# Designing a nanobody against ribosomal protein bS6

The target is bS6, a protein of the small ribosomal subunit, from Natranaerobiales. The site spans a face of its β-sheet, the loop from L48 to Y50, and a helix bearing L72, T73 and E76.

Target sequence: MRAYEVVYVLTPDLEEEQVEEKHNEFKSVIERYGGAPGEIDVWGKRRLAYEIDDYQEGIYALRKFQGENQVLTELERSLKMDESILRYLIARDEDA

Starting nanobody: DVQLVESGGGLVQPGGSLRLSCAYSGSRIFLDGVDWYRQAPGKERELVAGIEIGTVLEADSTNYADSVKGRFTISRDSAKNTVYLQMNSLKPEDTAVYYCNARIISPGGINDYWGQGTQVTVSS

Computed backbone of the complex, before any changes:
Amino acid sequence: MRAYEVVYVLTPDLEEEQVEEKHNEFKSVIERYGGAPGEIDVWGKRRLAYEIDDYQEGIYALRKFQGENQVLTELERSLKMDESILRYLIARDEDA
Amino acid sequence: DVQLVESGGGLVQPGGSLRLSCAYSGSRIFLDGVDWYRQAPGKERELVAGIEIGTVLEADSTNYADSVKGRFTISRDSAKNTVYLQMNSLKPEDTAVYYCNARIISPGGINDYWGQGTQVTVSS
């Protein structure tokens, strides 16, 4: 398995419980497809340099994980389909 | 904490080529995309080319102004944290200061950063 990081930005109008539910939802996607979710680094609410879908803020988190291509495919699909995700990026974790 | 530096400008004859570089650096940063802009004396800044960074599943998405389409190519080298603008078949009308604008995700949020500008002069 290879090491990756995902950074994602949630809409700012989610309550704390909804945010935690989202973090757990994406963690479960990683587990479901044979990946190993790692540490999550919650950055919190931050301003955006420009408006995304009429929002000027977002709730940021970074999660490390390990997996194979299927985990990447299904995680990205889940992030794209989720209306509360404003932006996301998945990158290889070169330091893992 | 994010640094952005353009380079590669200069003087070139019509029909010539130049390759501009936009190098970015910083701690815990993720490149979201880069746009190249240019501004000629007495004119407004205009978008030239852009690249939206793809994922493992999606290729990068590029776009170009009509005036440069087919002559300019934007590309990137992730290992060097650099985005390139290859400019071929240069014309006097391409003379301008070229700027890169990088959109970067970091612990400070999503922000855009501008380089200092690099002069491109196409003249005989």

Numbering runs sequentially along each chain, without an antibody scheme. All structures and binding effects here are computational predictions, with no experimental measurements behind them.

At the start, the binder's CDR1 loop lies on the target's sheet, CDR2 meets the helix, and CDR3 reaches from the sheet to the loop. Every substitution is in the binder, and each variant is compared with the baseline, the best design so far.

## Where the CDR loops meet the target

Do G108R and I110L make this binder stickier to the target? Yes, it is predicted to be far stickier, and this variant becomes the baseline. Binder I110 packs against target L48, Y60 and R87, whereas leucine packs against L48 and Y50. Both make backbone hydrogen bonds to target A49 and Y60, and binder F30 now also reaches target L89. R108 only grazes target R46, so leucine's shape is the likelier explanation, though the substitutions are not tested apart.

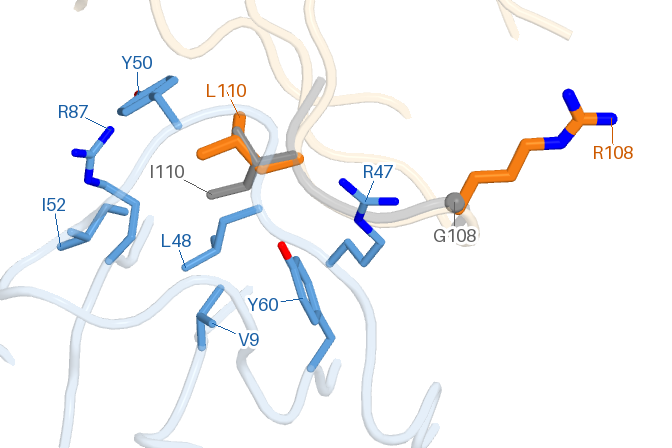
I110L and G108R near target L48, Y50 and Y60, with old side chains gray, new ones orange and target residues blue. Dashes in these pictures mark polar contacts in a single prediction; only those that persist from model to model count as bonds in the text.

Would you expect D32N, V56H and L57I to destabilise the complex? Yes, it is likely destabilised. In the binder, N32 gives up aspartate's salt bridge to target R87 and its hydrogen bond to target Y50, and I57 loses a backbone hydrogen bond to target E76. H56 adds contacts with target N69 and T73, but these apparently do not compensate.

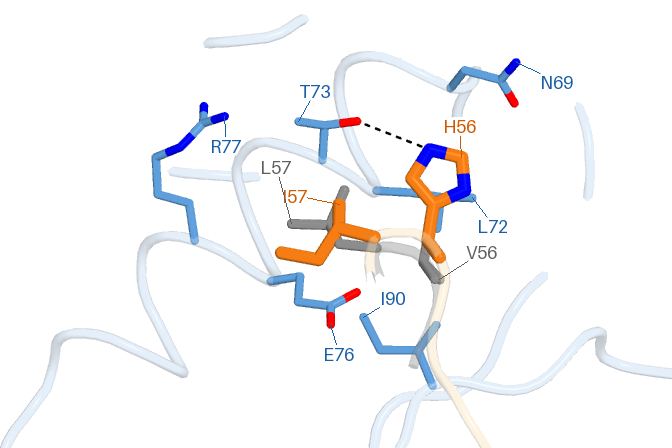
V56H and L57I beside target N69, L72, T73 and E76.

Do F30Y and G109L improve binding, or are they a liability? They are predicted to be a serious liability. In the baseline, binder F30 rests on target E5, V7, L62, L89 and A91, while G109 skims target R46, R47 and Y60. The variant cannot be placed reliably on the target, so its contacts offer no explanation.

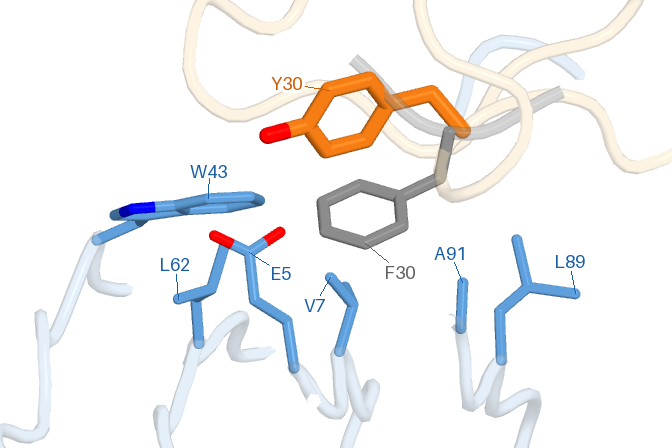
F30Y among target E5, V7, L62, L89 and A91.

Are G109N and L110F favourable or unfavourable for binding? They are predicted to be very unfavourable. Binder N109 finds no lasting contact. F110 packs against target L48, A49, Y50 and Y60, but leucine's backbone hydrogen bonds are gone. A bulky ring, or the loss of glycine's flexibility, may push the loop out of position.

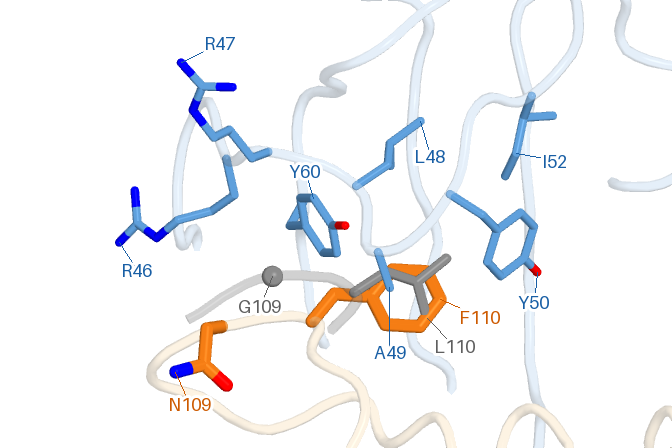
L110F and G109N beside target R47, L48, A49, Y50 and Y60.

How does the E58S variant fare against the target compared with the baseline? It is predicted to fare about equally, and the baseline stays. Binder E58 forms a salt bridge with target K80, and serine puts nothing steady in its place. That bridge seems to be worth little, as is common for charge pairs exposed to water.

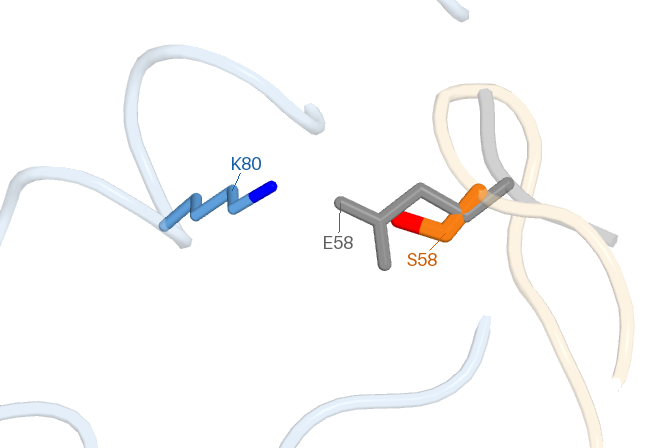
E58S near target K80.

Is the variant with F30Y and D32R a stronger binder? No, it is predicted to be weaker. Binder Y30 keeps phenylalanine's packing and adds a hydrogen bond to target E5, while I105 shifts from target V7 to W43. R32 packs on target L89, but puts a positive charge beside target R87 where aspartate forms a salt bridge. That reversal is the likelier cost, in keeping with the earlier variant containing D32N.

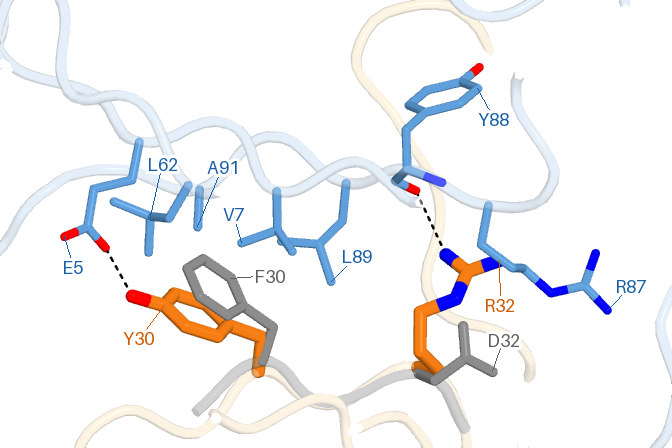
F30Y and D32R near target E5, V7, L62, R87 and L89.

## The target's helix, sheet and loop

Do T55S and G109L make the binder stickier? No, it is predicted to be far less sticky. Binder T55 packs against and hydrogen-bonds to target E76, but the variant has no dependable docked structure to compare. G109L is shared with the earlier variant that could not be placed, which casts suspicion on it without clearing T55S.

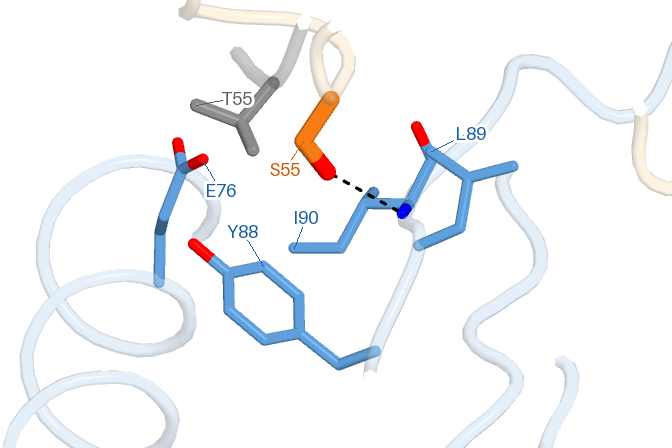
T55S beside target E76, Y88, L89 and I90.

Would you expect L57R, P107I and N111I to destabilise the complex? Yes, it is likely much less stable. Binder R57 still packs on target T73 and E76 but loses the backbone hydrogen bond to E76. I107 keeps proline's contacts with target W43 and R46, and I111 gains packing on target R47. These modest changes do not explain so large a drop, although proline's rigidity may help shape CDR3.

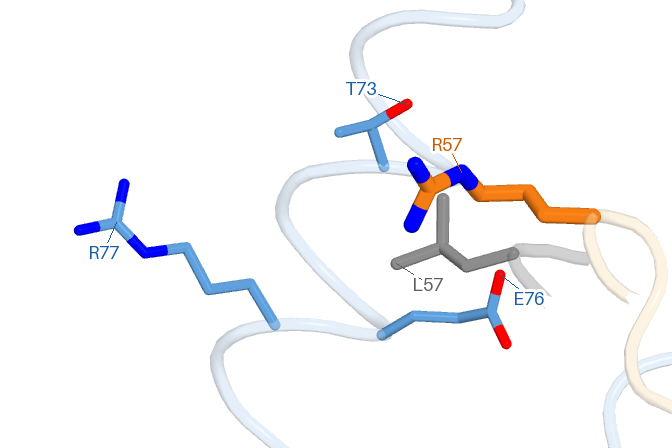
L57R beside target T73, E76 and R77.

Do F30L and G109R improve binding, or are they a liability? The prediction makes them a severe liability, with no trustworthy arrangement of the complex. Leucine may cover the target's hydrophobic sheet less fully than binder F30 does, and arginine would bring positive charge near target R46 and R47. Neither idea can be checked here.

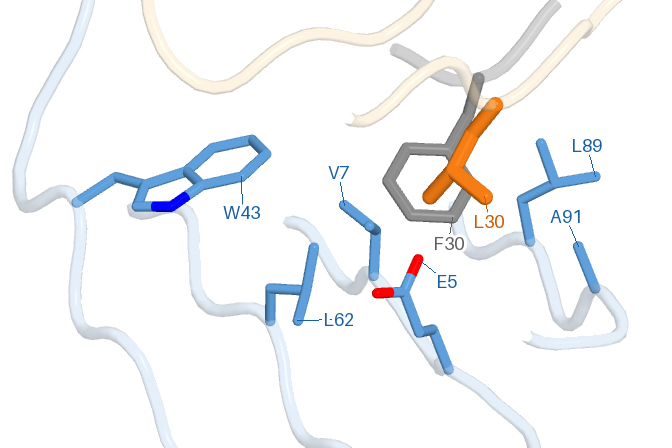
F30L among target V7, L62, L89 and A91.

Are V56I and L110N favourable or unfavourable? They are computed to be strongly unfavourable. Binder I56 keeps valine's contacts and adds packing on target I90. N110 hydrogen-bonds to target Y60, but loses the packing on target Y50 and the backbone pairing with target A49. A small polar side chain probably suits this hydrophobic spot poorly.

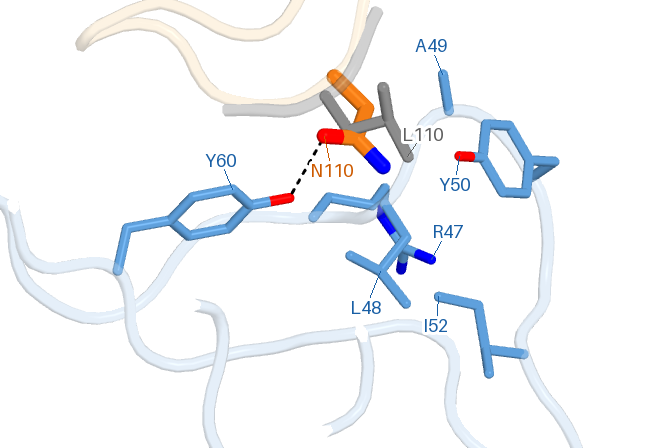
L110N beside target L48, A49, Y50 and Y60.

How does the variant with I53A, E58S and R103F fare? It is predicted to fare better, and all three substitutions enter the baseline. Binder R103 packs on target Y50, whereas phenylalanine covers both A49 and Y50. A53 lightly touches target R87 and L89, where isoleucine has no steady contact, and binder L57 shifts from target E76 to L72. S58 gives up the bridge to target K80 and just brushes E76. Since E58S alone looks neutral, the aromatic ring or the smaller residue at 53 probably supplies the gain.

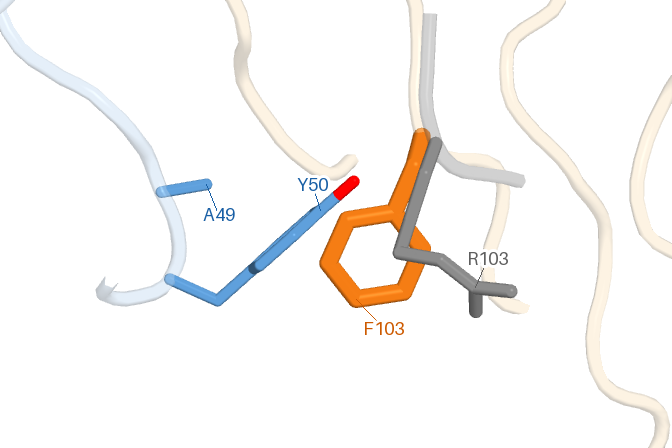
R103F beside target A49 and Y50.

## CDR3 and the edge of the sheet

Is the variant with R28H, P107E and G109T a stronger binder? No, it is predicted to be far weaker. Binder H28 trades a salt bridge with target D41 for a hydrogen bond to target E5. E107 loses proline's hold on target W43 and R46, and T109 only grazes them. Binder R108 picks up D41 and W43, but L110 loses target L48 and its backbone pairing with A49, suggesting that CDR3 has slipped.

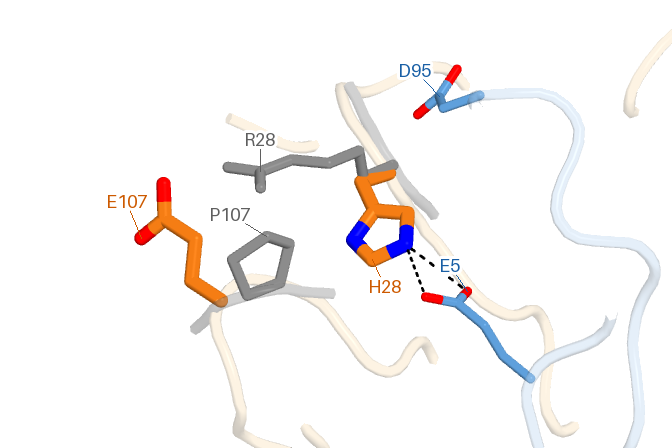
R28H and P107E, with the old binder laid onto the new pose and target E5 and D95 drawn.

Do F103T and L110I make the binder stickier? No, it is expected to be much less sticky. Binder T103 keeps target Y50 but loses A49, and I110 no longer packs on Y50. New backbone hydrogen bonds, from binder I110 to target R47 and binder V56 to target I90, do not rescue it. Reduced coverage of target A49 and Y50 is a plausible cause.

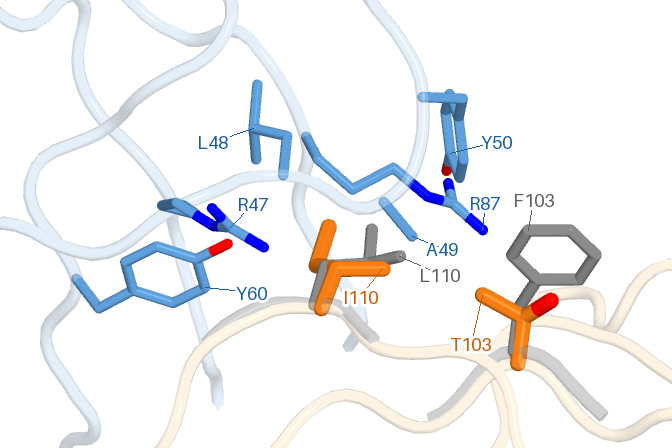
L110I and F103T around target L48, A49, Y50 and Y60.

Would you expect S58N and S106F to destabilise the complex? Yes, it is likely destabilised a great deal. In the baseline, binder S58 and S106 make only glancing contact with target E76 and W43, respectively. Phenylalanine might crowd W43, but the variant settles into no credible pose, so the cause remains open.

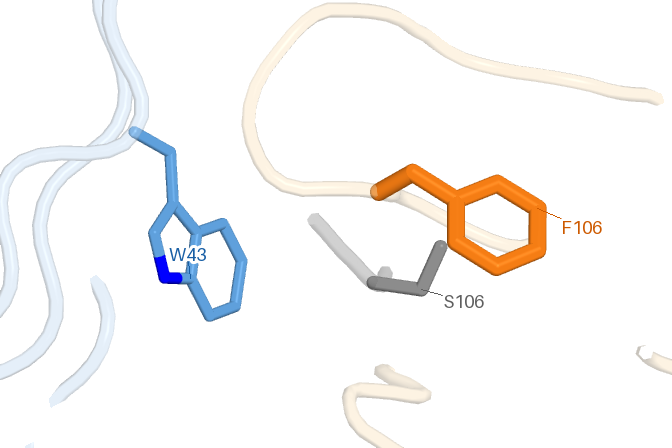
S106F near target W43, with the variant laid onto the earlier design's pose.

## Around target Y50 and R87

Does E52K improve binding, or is it a liability? It is predicted to improve binding and joins the baseline. Binder E52 has no steady target contact, whereas lysine hydrogen-bonds to target Y50, and binder V56 gains backbone pairing with target I90. These bonds seem to outweigh lysine's closeness to the positive target R87, so charge alone would be a poor guide here.

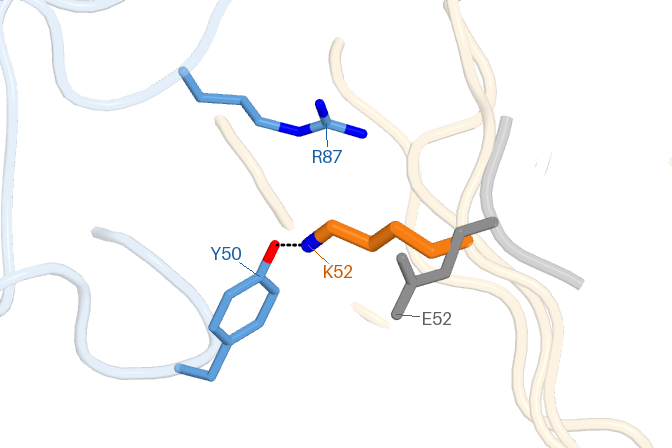
E52K near target Y50 and R87.

Are K52L and L110H favourable or unfavourable? They are predicted to be highly unfavourable. Binder L52 packs on target R87 but cannot make lysine's hydrogen bond to target Y50. H110 keeps leucine's packing partners and the backbone pairing with target A49, though its hydrogen bond to target Y60 changes. The lost bond to Y50 and a polar ring among hydrophobic neighbours could both contribute.

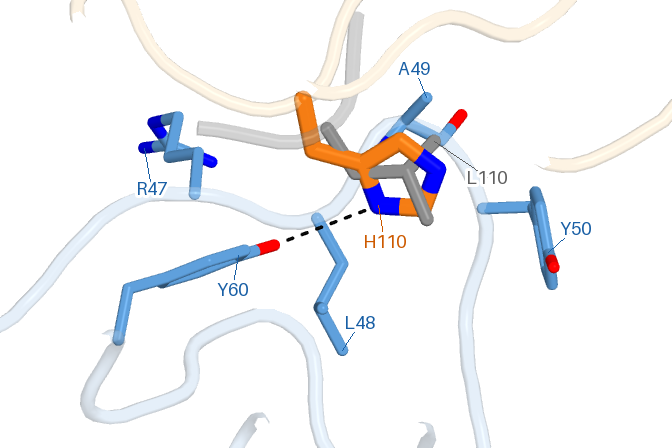
L110H beside target L48, A49, Y50 and Y60.

How does the L110Y variant fare? It is predicted to fare far worse. Tyrosine keeps leucine's contacts, adds packing on target A49 and hydrogen-bonds to target Y50. Meanwhile binder D32 loses its hydrogen bond and packing with target Y50, along with its backbone bond to target R87. The larger ring appears to gain local contacts at the expense of another part of the interface.

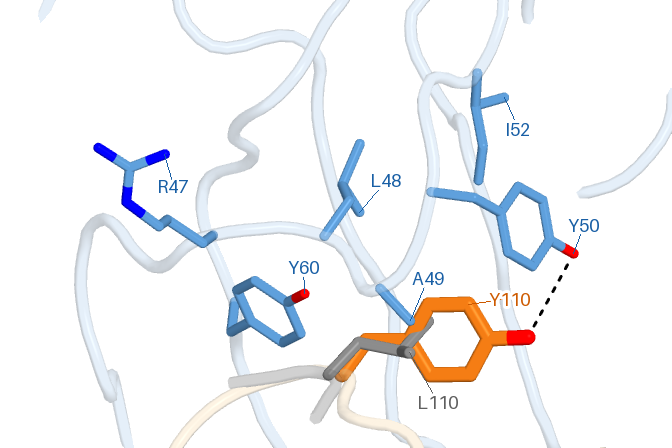
L110Y beside target L48, A49, Y50 and Y60.

## What this target wants from a binder

The best design carries E52K, I53A, E58S, R103F, G108R and I110L. It is predicted to bind far better than the start, with a confidently modelled interface.

Final nanobody: DVQLVESGGGLVQPGGSLRLSCAYSGSRIFLDGVDWYRQAPGKERELVAGIKAGTVLSADSTNYADSVKGRFTISRDSAKNTVYLQMNSLKPEDTAVYYCNAFIISPRGLNDYWGQGTQVTVSS

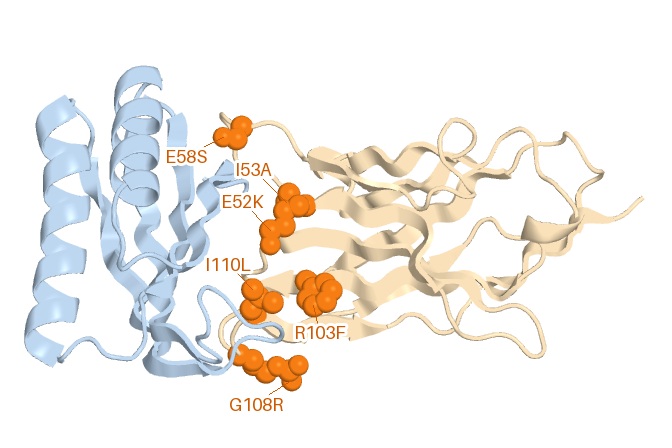
The final complex, with the target pale blue, the binder pale orange and side chains that differ from the start as orange spheres.

At the target's loop, the predictions favour leucine at binder position 110, packed against target L48, Y50 and Y60 with its backbone bonded to A49 and Y60. Target Y50 also draws on an aromatic ring at binder 103 and hydrogen bonds from binder K52 and D32. The negative charge of D32 pairs with target R87.

On the sheet, the favoured design lays binder F30 and I105 over the hydrophobic patch around target V7, sets P107 against target W43, and has a small A53 whose backbone bonds to target R87. By the helix, binder V56 and L57 pack on target L72, V56 pairs with the backbone of target I90, and T55 and S58 hydrogen-bond to target E76. A salt bridge to target K80 looks dispensable.

The predictions argue against ring-bearing or polar replacements for binder L110, most directly tyrosine, and against removing the charge of D32. They also favour keeping G109 and P107, since every variant replacing either fares far worse, although always alongside other substitutions. An added contact is worth weighing against the bonds it may displace.